# Replacements in a nanobody modelled against a Bacillaceae sulfotransferase family protein

The target was a sulfotransferase family protein from Bacillaceae.

Target sequence: MNSKKFVFICGLHRSGTTILSKLLREHYEISGFRNTGSPMDEGQHLQTVFPPAKRYGGPGVFAFDNASYLDEHSNIITPENKNKLFFEWGKHWDLSKPILLEKSPPNIIRTRFLQEMFPNSYFIVIKRHPVAVSLATNAFSGKNIELEKLIEHWILCHKQLEKDLPLLKNTITIKYEELVANPENILHSISNFISCNPIDVALPINSNTNEKYLKKWMGLPATKRADIVNKYERDINAFGYSFKEFFK

Starting nanobody (VHH), numbered sequentially along the chain: EVQLLESGGGLVQPGGSLRLSCAASGFTFSEYQMSWVRQAPGKGPEWVSGISGENGVPYYADSVKGRFTISRDNSKNTLYLQMNSLRAEDTAVYYCARIGSFIVPVNNKYRGQGTLVTVSS

Predicted starting complex, target first:
């Protein structure tokens, strides 16, 4: 445990966390979860110390329940639970490797909890355009949640992360749009961040996935788009996004 | 090399005011979100306030809303924290921190050495 680096990918469902984890786990110094039988090989399903996002309504919903948030003051943080979490995830890691990778979308609101559980921890935050995340989440979950509520969930999570980031020792923030446009540059930045040898683009990356969500957005009634823009444009601008730009 | 240098701390009576500064160098200041964090003696760090890049919207912890004002001068590469109506519980070492860029991946770990604020009668 003390000789390892623990790397956590943090981003909402449908923000590119899965492709990022797959790219990183191909590196010979990095052990990530694979072939676990759990959805998307996510560590939230491979342990019994803390609840998964599904308990709080799942993708696009979970953060509205304040009980889903965990920080360093959580009463589940005990020496016993630190050992239990490492043991349960350790069944799925190759512990001969120096870098141990975990990915779960609810990590985005649990970074301070994870840092307390794993003091030598590194957080890779990945953001994606809120309309793309929202529409992809509805397609994935099948729940037909109102777009406005999904955008509000996105804003809530990123506002909480903004408060948490300066309290974390090791963080890097990337945009999904840059990962798909410039994957070599992004992976190089990550390798410097976690101090490993260069990470190659070992898997194909689809570079135009936001295009279909732009088309769906433009297909909404103009009054609905205008209402959403009036309510939320300033909030998403704070995180580097605009309803007028889907690819940057 | 990235450098953040805090200043403006000192001893002040309850109800008093101080203005903290953070001089930044080694990066394009206007592209980064900045935060103030404090650590009281014997306690863990606490987020105080943040401000996003060039057209930044300020955010505050509930404990300081209405008393503290965060601001930045991008032409001087400087972050400020105006602290009014100071209380004994504001006693802490105050750090500025560089947070995420909207343009490129960034390491978010940079913070300064801190400046001590002591509020005591």
């Amino acid at each position: 445990m003390n000789s390892k680096k623990f790397v956590f990918i943090c981003g909402l469902h449908r923000s590119g966390t899965t492709i990022l984890s797959k790219l990183l786990r191909e590196h010979y110094e990095i052990s990530g979860f694979r072939n676990t039988g759990s959805p998307m090989d996510e560590g939230q399903h491979l342990q019994t110390v803390f609840p998964p996002a599904k308990r709080y309504g799942g993708p696009g919903v979970f953060a509205f329940d304040n009980a889903s948030y965990l920080d360093e003051h959580s009463n589940i943080i005990t020496p016993e639970n630190k050992n239990k979490l490492f043991f349960e995830w350790g069944k799925h890691w190759d512990l001969s490797k120096p870098i141990l990778l975990e990915k779960s979308p609810p990590n985005i609101i649990r970074t301070r909890f994870l840092q307390e559980m794993f003091p030598n921890s590194y957080f890779i935050v990945i953001k994606r355009h809120p309309v793309a995340v929202s529409l992809a989440t509805n397609a994935f979950s099948g729940k037909n949640i109102e777009l406005e509520k999904l955008i509000e969930h996105w804003i809530l999570c990123h506002k909480q992360l903004e408060k948490d980031l300066p309290l974390l020792k090791n963080t890097i923030t990337i945009k999904y749009e840059e990962l798909v446009a410039n994957p070599e540059n992004i992976l190089h930045s990550i390798s410097n961040f976690i101090s490993c040898n260069p990470i190659d683009v070992a898997l194909p990356i689809n570079s135009n996935t936001n295009e279909k969500y732009l088309k769906k957005w433009m297909g909404l009634p103009a009054t609905k788009r205008a209402d959403i823009v009036n309510k939320y444009e300033r909030d998403i601008n704070a995180f580097g996004y605009s309803f007028k730009e889907f690819f940057k | 090399e990235v450098q953040l240098l805090e200043s403006g701390g000192g001893l002040v009576q309850p109800g008093g005011s101080l203005r903290l500064s953070c001089a930044a160098s080694g990066f394009t200041f206007s592209e980064y979100q900045m935060s103030w964090v404090r650590q009281a003696p014997g306690k863990g760090p606490e987020w105080v306030s943040g401000i996003s890049g060039e057209n930044g919207v300020p955010y505050y912890a509930d404990s300081v809303k209405g008393r503290f004002t965060i601001s930045r001068d991008n032409s001087k590469n400087t972050l400020y924290l105006q602290m009014n109506s100071l209380r004994a519980e504001d006693t802490a070492v105050y750090y500025c921190a560089r947070i995420g860029s909207f343009i490129v991946p960034v390491n978010n770990k940079y913070r300064g050495q801190g400046t001590l604020v002591t509020v005591s009668s």

All structures and outcomes below were computed predictions, with no affinity measurements behind them.

## p.Tyr59Arg and p.Val106Leu

The mutant combining p.Tyr59Arg in CDR2 with p.Val106Leu in CDR3 performed in silico about as well as the parent sequence (the best design so far), and neither replacement was kept. Tyr59 had rested against target Glu162, and arginine preserved that contact while adding a salt bridge. The backbone hydrogen bond from position 106 moved from target Thr173 to Thr171. Elsewhere, packing was gained at target Lys175 but reduced at Leu167, Ile174 and Ala238, so gains and losses may have cancelled.

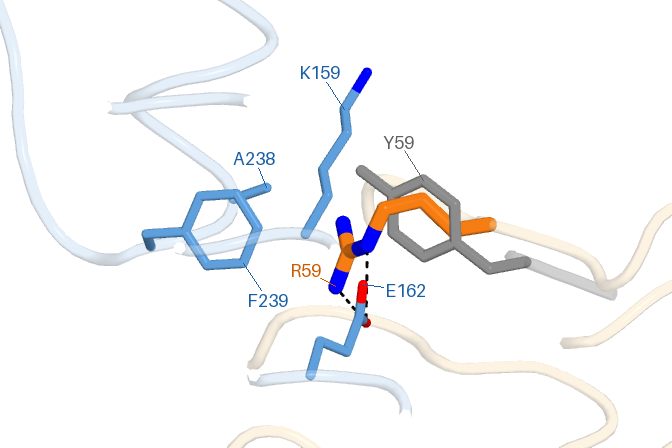
Binder p.Tyr59Arg near target Lys159, Glu162 and Ala238, with the old side chain gray, the new one orange and target residues blue. These views use one predicted model apiece and draw its polar contacts as dashes; the text counts only contacts that most of the models share.

## p.Phe102Gly and p.Asn108Gly

Together, the CDR3 replacements p.Phe102Gly and p.Asn108Gly were predicted to destabilize the complex and were dropped. Phe102 had covered target Ala238, Phe239 and Gly240, while Asn108 had hydrogen-bonded to target Thr171 and Thr173. The mutant could not be placed reliably. Lost side chains and a more flexible loop were plausible causes, although this mutant did not separate the two positions.

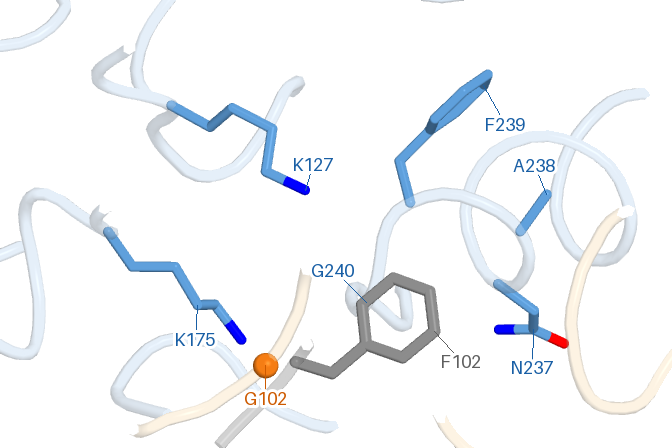
Binder p.Phe102Gly beside target Ala238, Phe239 and Gly240.

## p.Ile99Val

The p.Ile99Val mutant, altered in CDR3, underperformed in silico and was discarded. Ile99 had packed against target Leu165 and Pro166, whereas valine gave no dependable binding geometry. Being one carbon smaller, valine probably filled this hydrophobic patch less well.

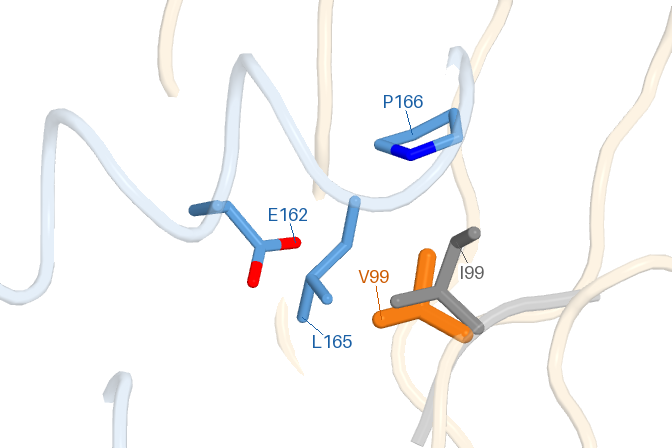
Binder p.Ile99Val with target Glu162, Leu165 and Pro166.

## p.Asn108Gly in the starting sequence

On its own, p.Asn108Gly was also predicted to destabilize the complex and was not retained. Asn108 had paired backbone to backbone with Thr171 in a target strand, and its side chain had hydrogen-bonded to that residue and Thr173. The mutant's position on the target was uncertain, suggesting that the asparagine helped anchor CDR3 in this parent sequence.

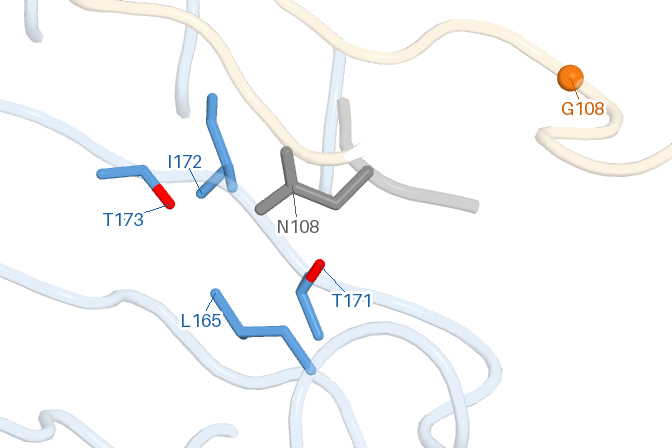
Binder p.Asn108Gly laid onto the parent pose, near target Thr171, Ile172 and Thr173.

## p.Asn107Trp

With p.Asn107Trp in CDR3, the nanobody underperformed in silico, so the parent sequence stood. Asn107 had lain against target Phe193. Although tryptophan can pack well with another aromatic ring, no convincing complex emerged, perhaps because the indole was too bulky here.

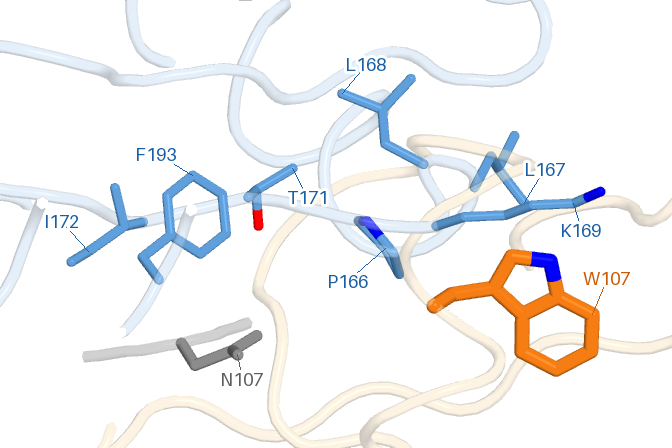
Binder p.Asn107Trp superimposed on the parent pose, with target Lys169, Thr171 and Phe193.

## p.Lys109Asn

The CDR3 replacement p.Lys109Asn was predicted to stabilize the complex and was carried forward. Lys109 had only grazed target Lys169, Asn170 and Thr171. Asparagine packed against target Lys169 and hydrogen-bonded to its backbone. A short, neutral amide probably suited this loop better than a long, positively charged side chain next to another lysine.

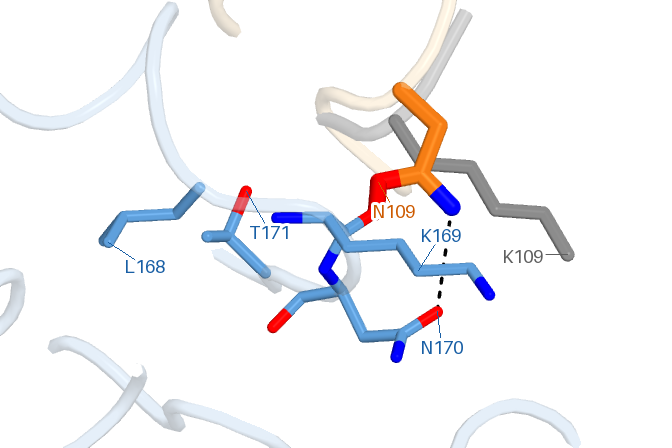
Binder p.Lys109Asn alongside target Leu168, Lys169, Asn170 and Thr171.

## p.Pro58Ala and p.Phe102Gln

A mutant carrying p.Pro58Ala in CDR2 and p.Phe102Gln in CDR3 outperformed the parent sequence in silico and succeeded it. Pro58 had brushed target Arg234, while Ala58 made no persistent contact. Gln102 gave up the ring's packing against target Ala238 and Phe239, stayed against Gly240, and hydrogen-bonded through its backbone to target Lys175. The new bond or the removal of proline's backbone constraint could have helped, but neither replacement was tested alone.

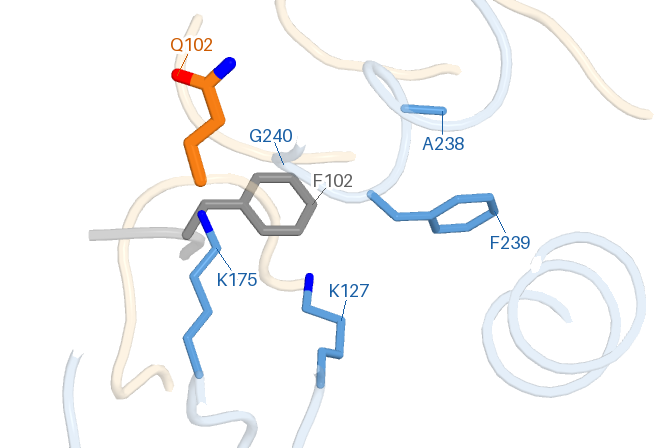
Binder p.Phe102Gln among target Lys175, Ala238, Phe239 and Gly240.

## p.Asn107His

Introducing p.Asn107His was predicted to destabilize the complex, and asparagine stayed. In this parent sequence, Asn107 made only marginal contact with target Thr171, Ile172 and Phe193. Histidine packed against Phe193, binder Val57 reached target Ala238, and binder Asn109 gained hydrogen bonds to target Thr171 and the Leu165 backbone. These added contacts did not explain the decline.

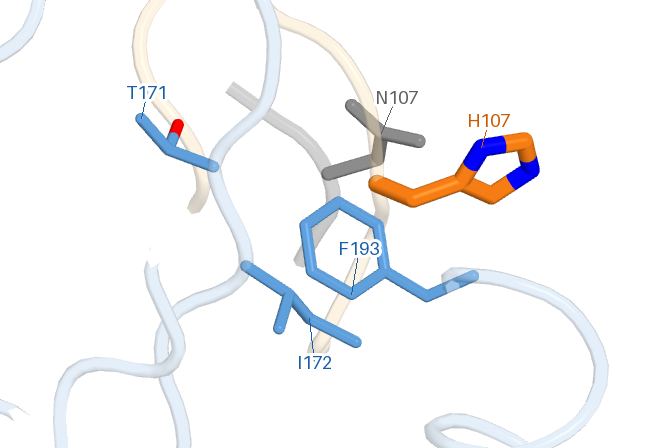
Binder p.Asn107His near target Thr171, Ile172 and Phe193.

## p.Val106Asn

The CDR3 mutant p.Val106Asn underperformed severely in silico and was rejected. Val106 had shared a backbone hydrogen bond with target Thr173, and the mutant had no reliable placement. Asparagine offers the same backbone groups, so the effect may have been indirect. Since leucine had been tolerated alongside p.Tyr59Arg, a hydrophobic side chain here possibly supported the loop's shape.

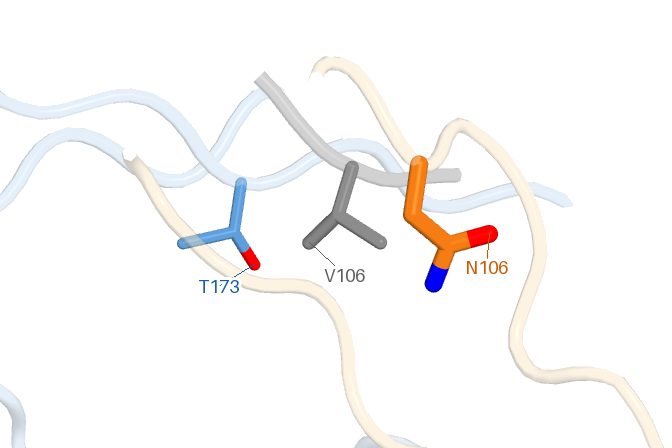
Binder p.Val106Asn overlaid on the parent pose beside target Thr173.

## p.Tyr59Asn

In CDR2, p.Tyr59Asn was predicted to stabilize the complex and entered the parent sequence. Tyr59 had by then lain against target Lys159 and Ala238, whereas Asn59 packed against and hydrogen-bonded to target Glu162.

The nanobody also shifted. Its Gln33 exchanged a hydrogen bond to the target Ala238 backbone for one to Glu162, its Trp47 met that same glutamate, and its Asn55 bonded to the backbone of target Asn237. The smaller side chain may have let several residues gather around Glu162, a gain not seen in the earlier double mutant with the longer arginine.

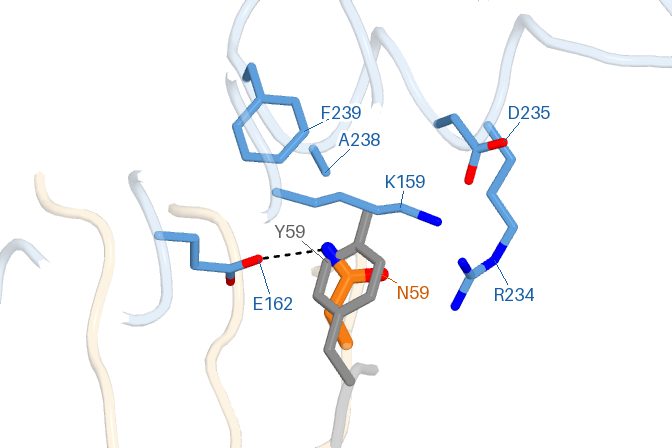
Binder p.Tyr59Asn with target Lys159, Glu162, Arg234 and Ala238.

## p.Ala58His

The p.Ala58His mutant underperformed the new parent sequence in silico and was set aside. Both residues hydrogen-bonded through their backbone to target Arg234. With histidine, however, binder Ser52 lost its packing against target Ala238, binder Asn55 its bond to target Asn237, and binder Asn59 its packing against target Glu162. The larger side chain seemingly disturbed the fit of CDR2.

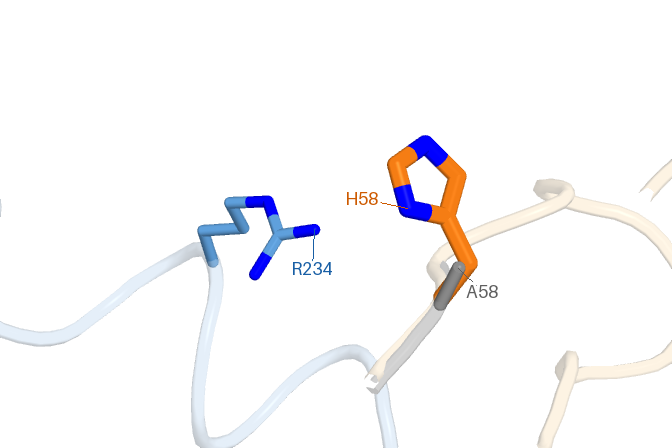
Binder p.Ala58His next to target Arg234.

## p.Asn108Gly in the Asn59 background

When repeated here, p.Asn108Gly left the predicted stability of the complex essentially unchanged and was not adopted. Asn108 now only skimmed target Thr171 and Phe193, and glycine made no lasting contact. The hydrogen bonds that this position formed in the starting sequence were already gone, which probably explained why the same replacement no longer carried a cost.

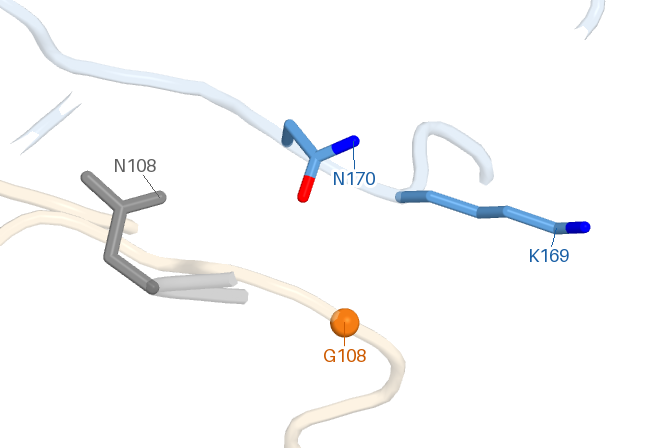
Binder p.Asn108Gly near target Lys169 and Asn170, with the parent laid onto the mutant's pose.

## p.Asn107Thr

The p.Asn107Thr mutant roughly matched the parent sequence in silico and was not carried forward. Asn107 now lightly touched target Lys169 and Asn170, while threonine packed against target Phe193. As with histidine, reaching that ring brought no predicted benefit. The position appeared to tolerate small side chains better than aromatic ones.

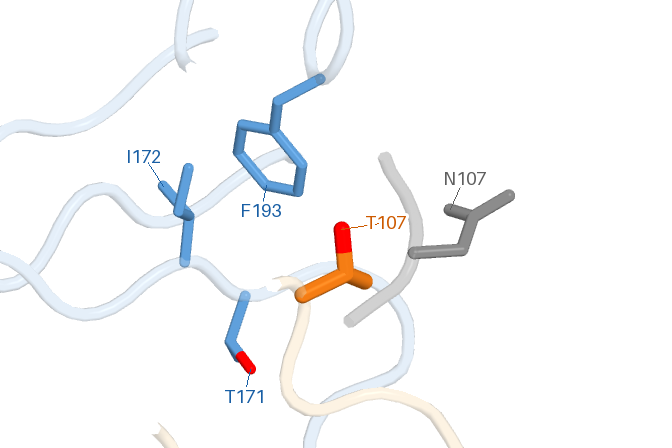
Binder p.Asn107Thr with target Thr171, Ile172 and Phe193, the parent superimposed on the mutant's pose.

## p.Ser35Leu and p.Ile99Thr

Combining p.Ser35Leu in CDR1 with p.Ile99Thr in CDR3 was predicted to destabilize the complex greatly, and both were discarded. Ser35 had sat at the edge of target Pro166, and Ile99 against target Leu165 and Pro166. No trustworthy arrangement was found for the mutant. Smaller, polar threonine probably suited this patch poorly, in line with the valine result, but crowding by leucine could also have been responsible.

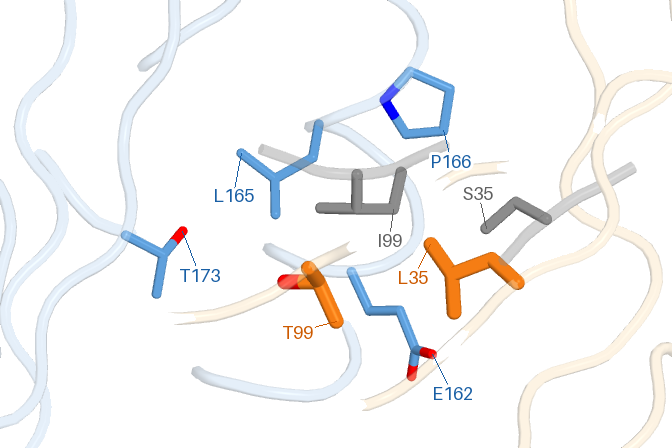
Binder p.Ile99Thr and p.Ser35Leu near target Glu162, Leu165, Pro166 and Thr173.

## The design with p.Pro58Ala, p.Tyr59Asn, p.Phe102Gln and p.Lys109Asn

The best design overall carried these four replacements and far outperformed the starting nanobody in silico.

Final sequence: EVQLLESGGGLVQPGGSLRLSCAASGFTFSEYQMSWVRQAPGKGPEWVSGISGENGVANYADSVKGRFTISRDNSKNTLYLQMNSLRAEDTAVYYCARIGSQIVPVNNNYRGQGTLVTVSS

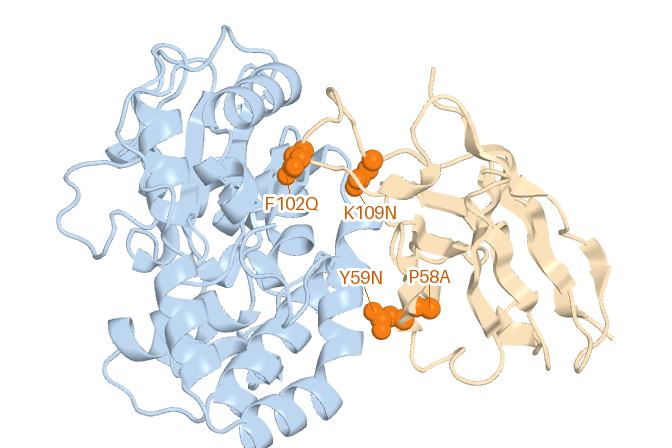
The whole final complex, with the target pale blue, the binder pale orange and the side chains that differ from the start as orange spheres.

The predictions favored hydrophobic cover for target Leu165, Pro166 and Leu167, supplied by binder Ile99 and framework residues Val37 and Pro45. Nearby, framework Trp47 lay against target Glu162 and Lys163.

Around this patch, they favored neutral amides. Binder Gln33 and Asn59 hydrogen-bonded to target Glu162, binder Asn55 to the target Asn237 backbone, and binder Asn109 to target Thr171 and the backbones of Leu165 and Leu168. The CDR3 backbone at Gly100 and Gln102 engaged target Thr173, with the glutamine also packing against target Ile174 and Ile186. In CDR2, compact Ser52, Val57 and Ala58 fitted the target helix bearing Arg234, Asn237 and Ala238.

The predictions disfavored shortening binder Ile99, asparagine at 106, histidine at 58, and tryptophan or histidine at 107. Glycine at 108 was unfavorable when it displaced a hydrogen-bonded asparagine but neutral once those bonds were gone, so each replacement was best judged against the pose of its own parent sequence.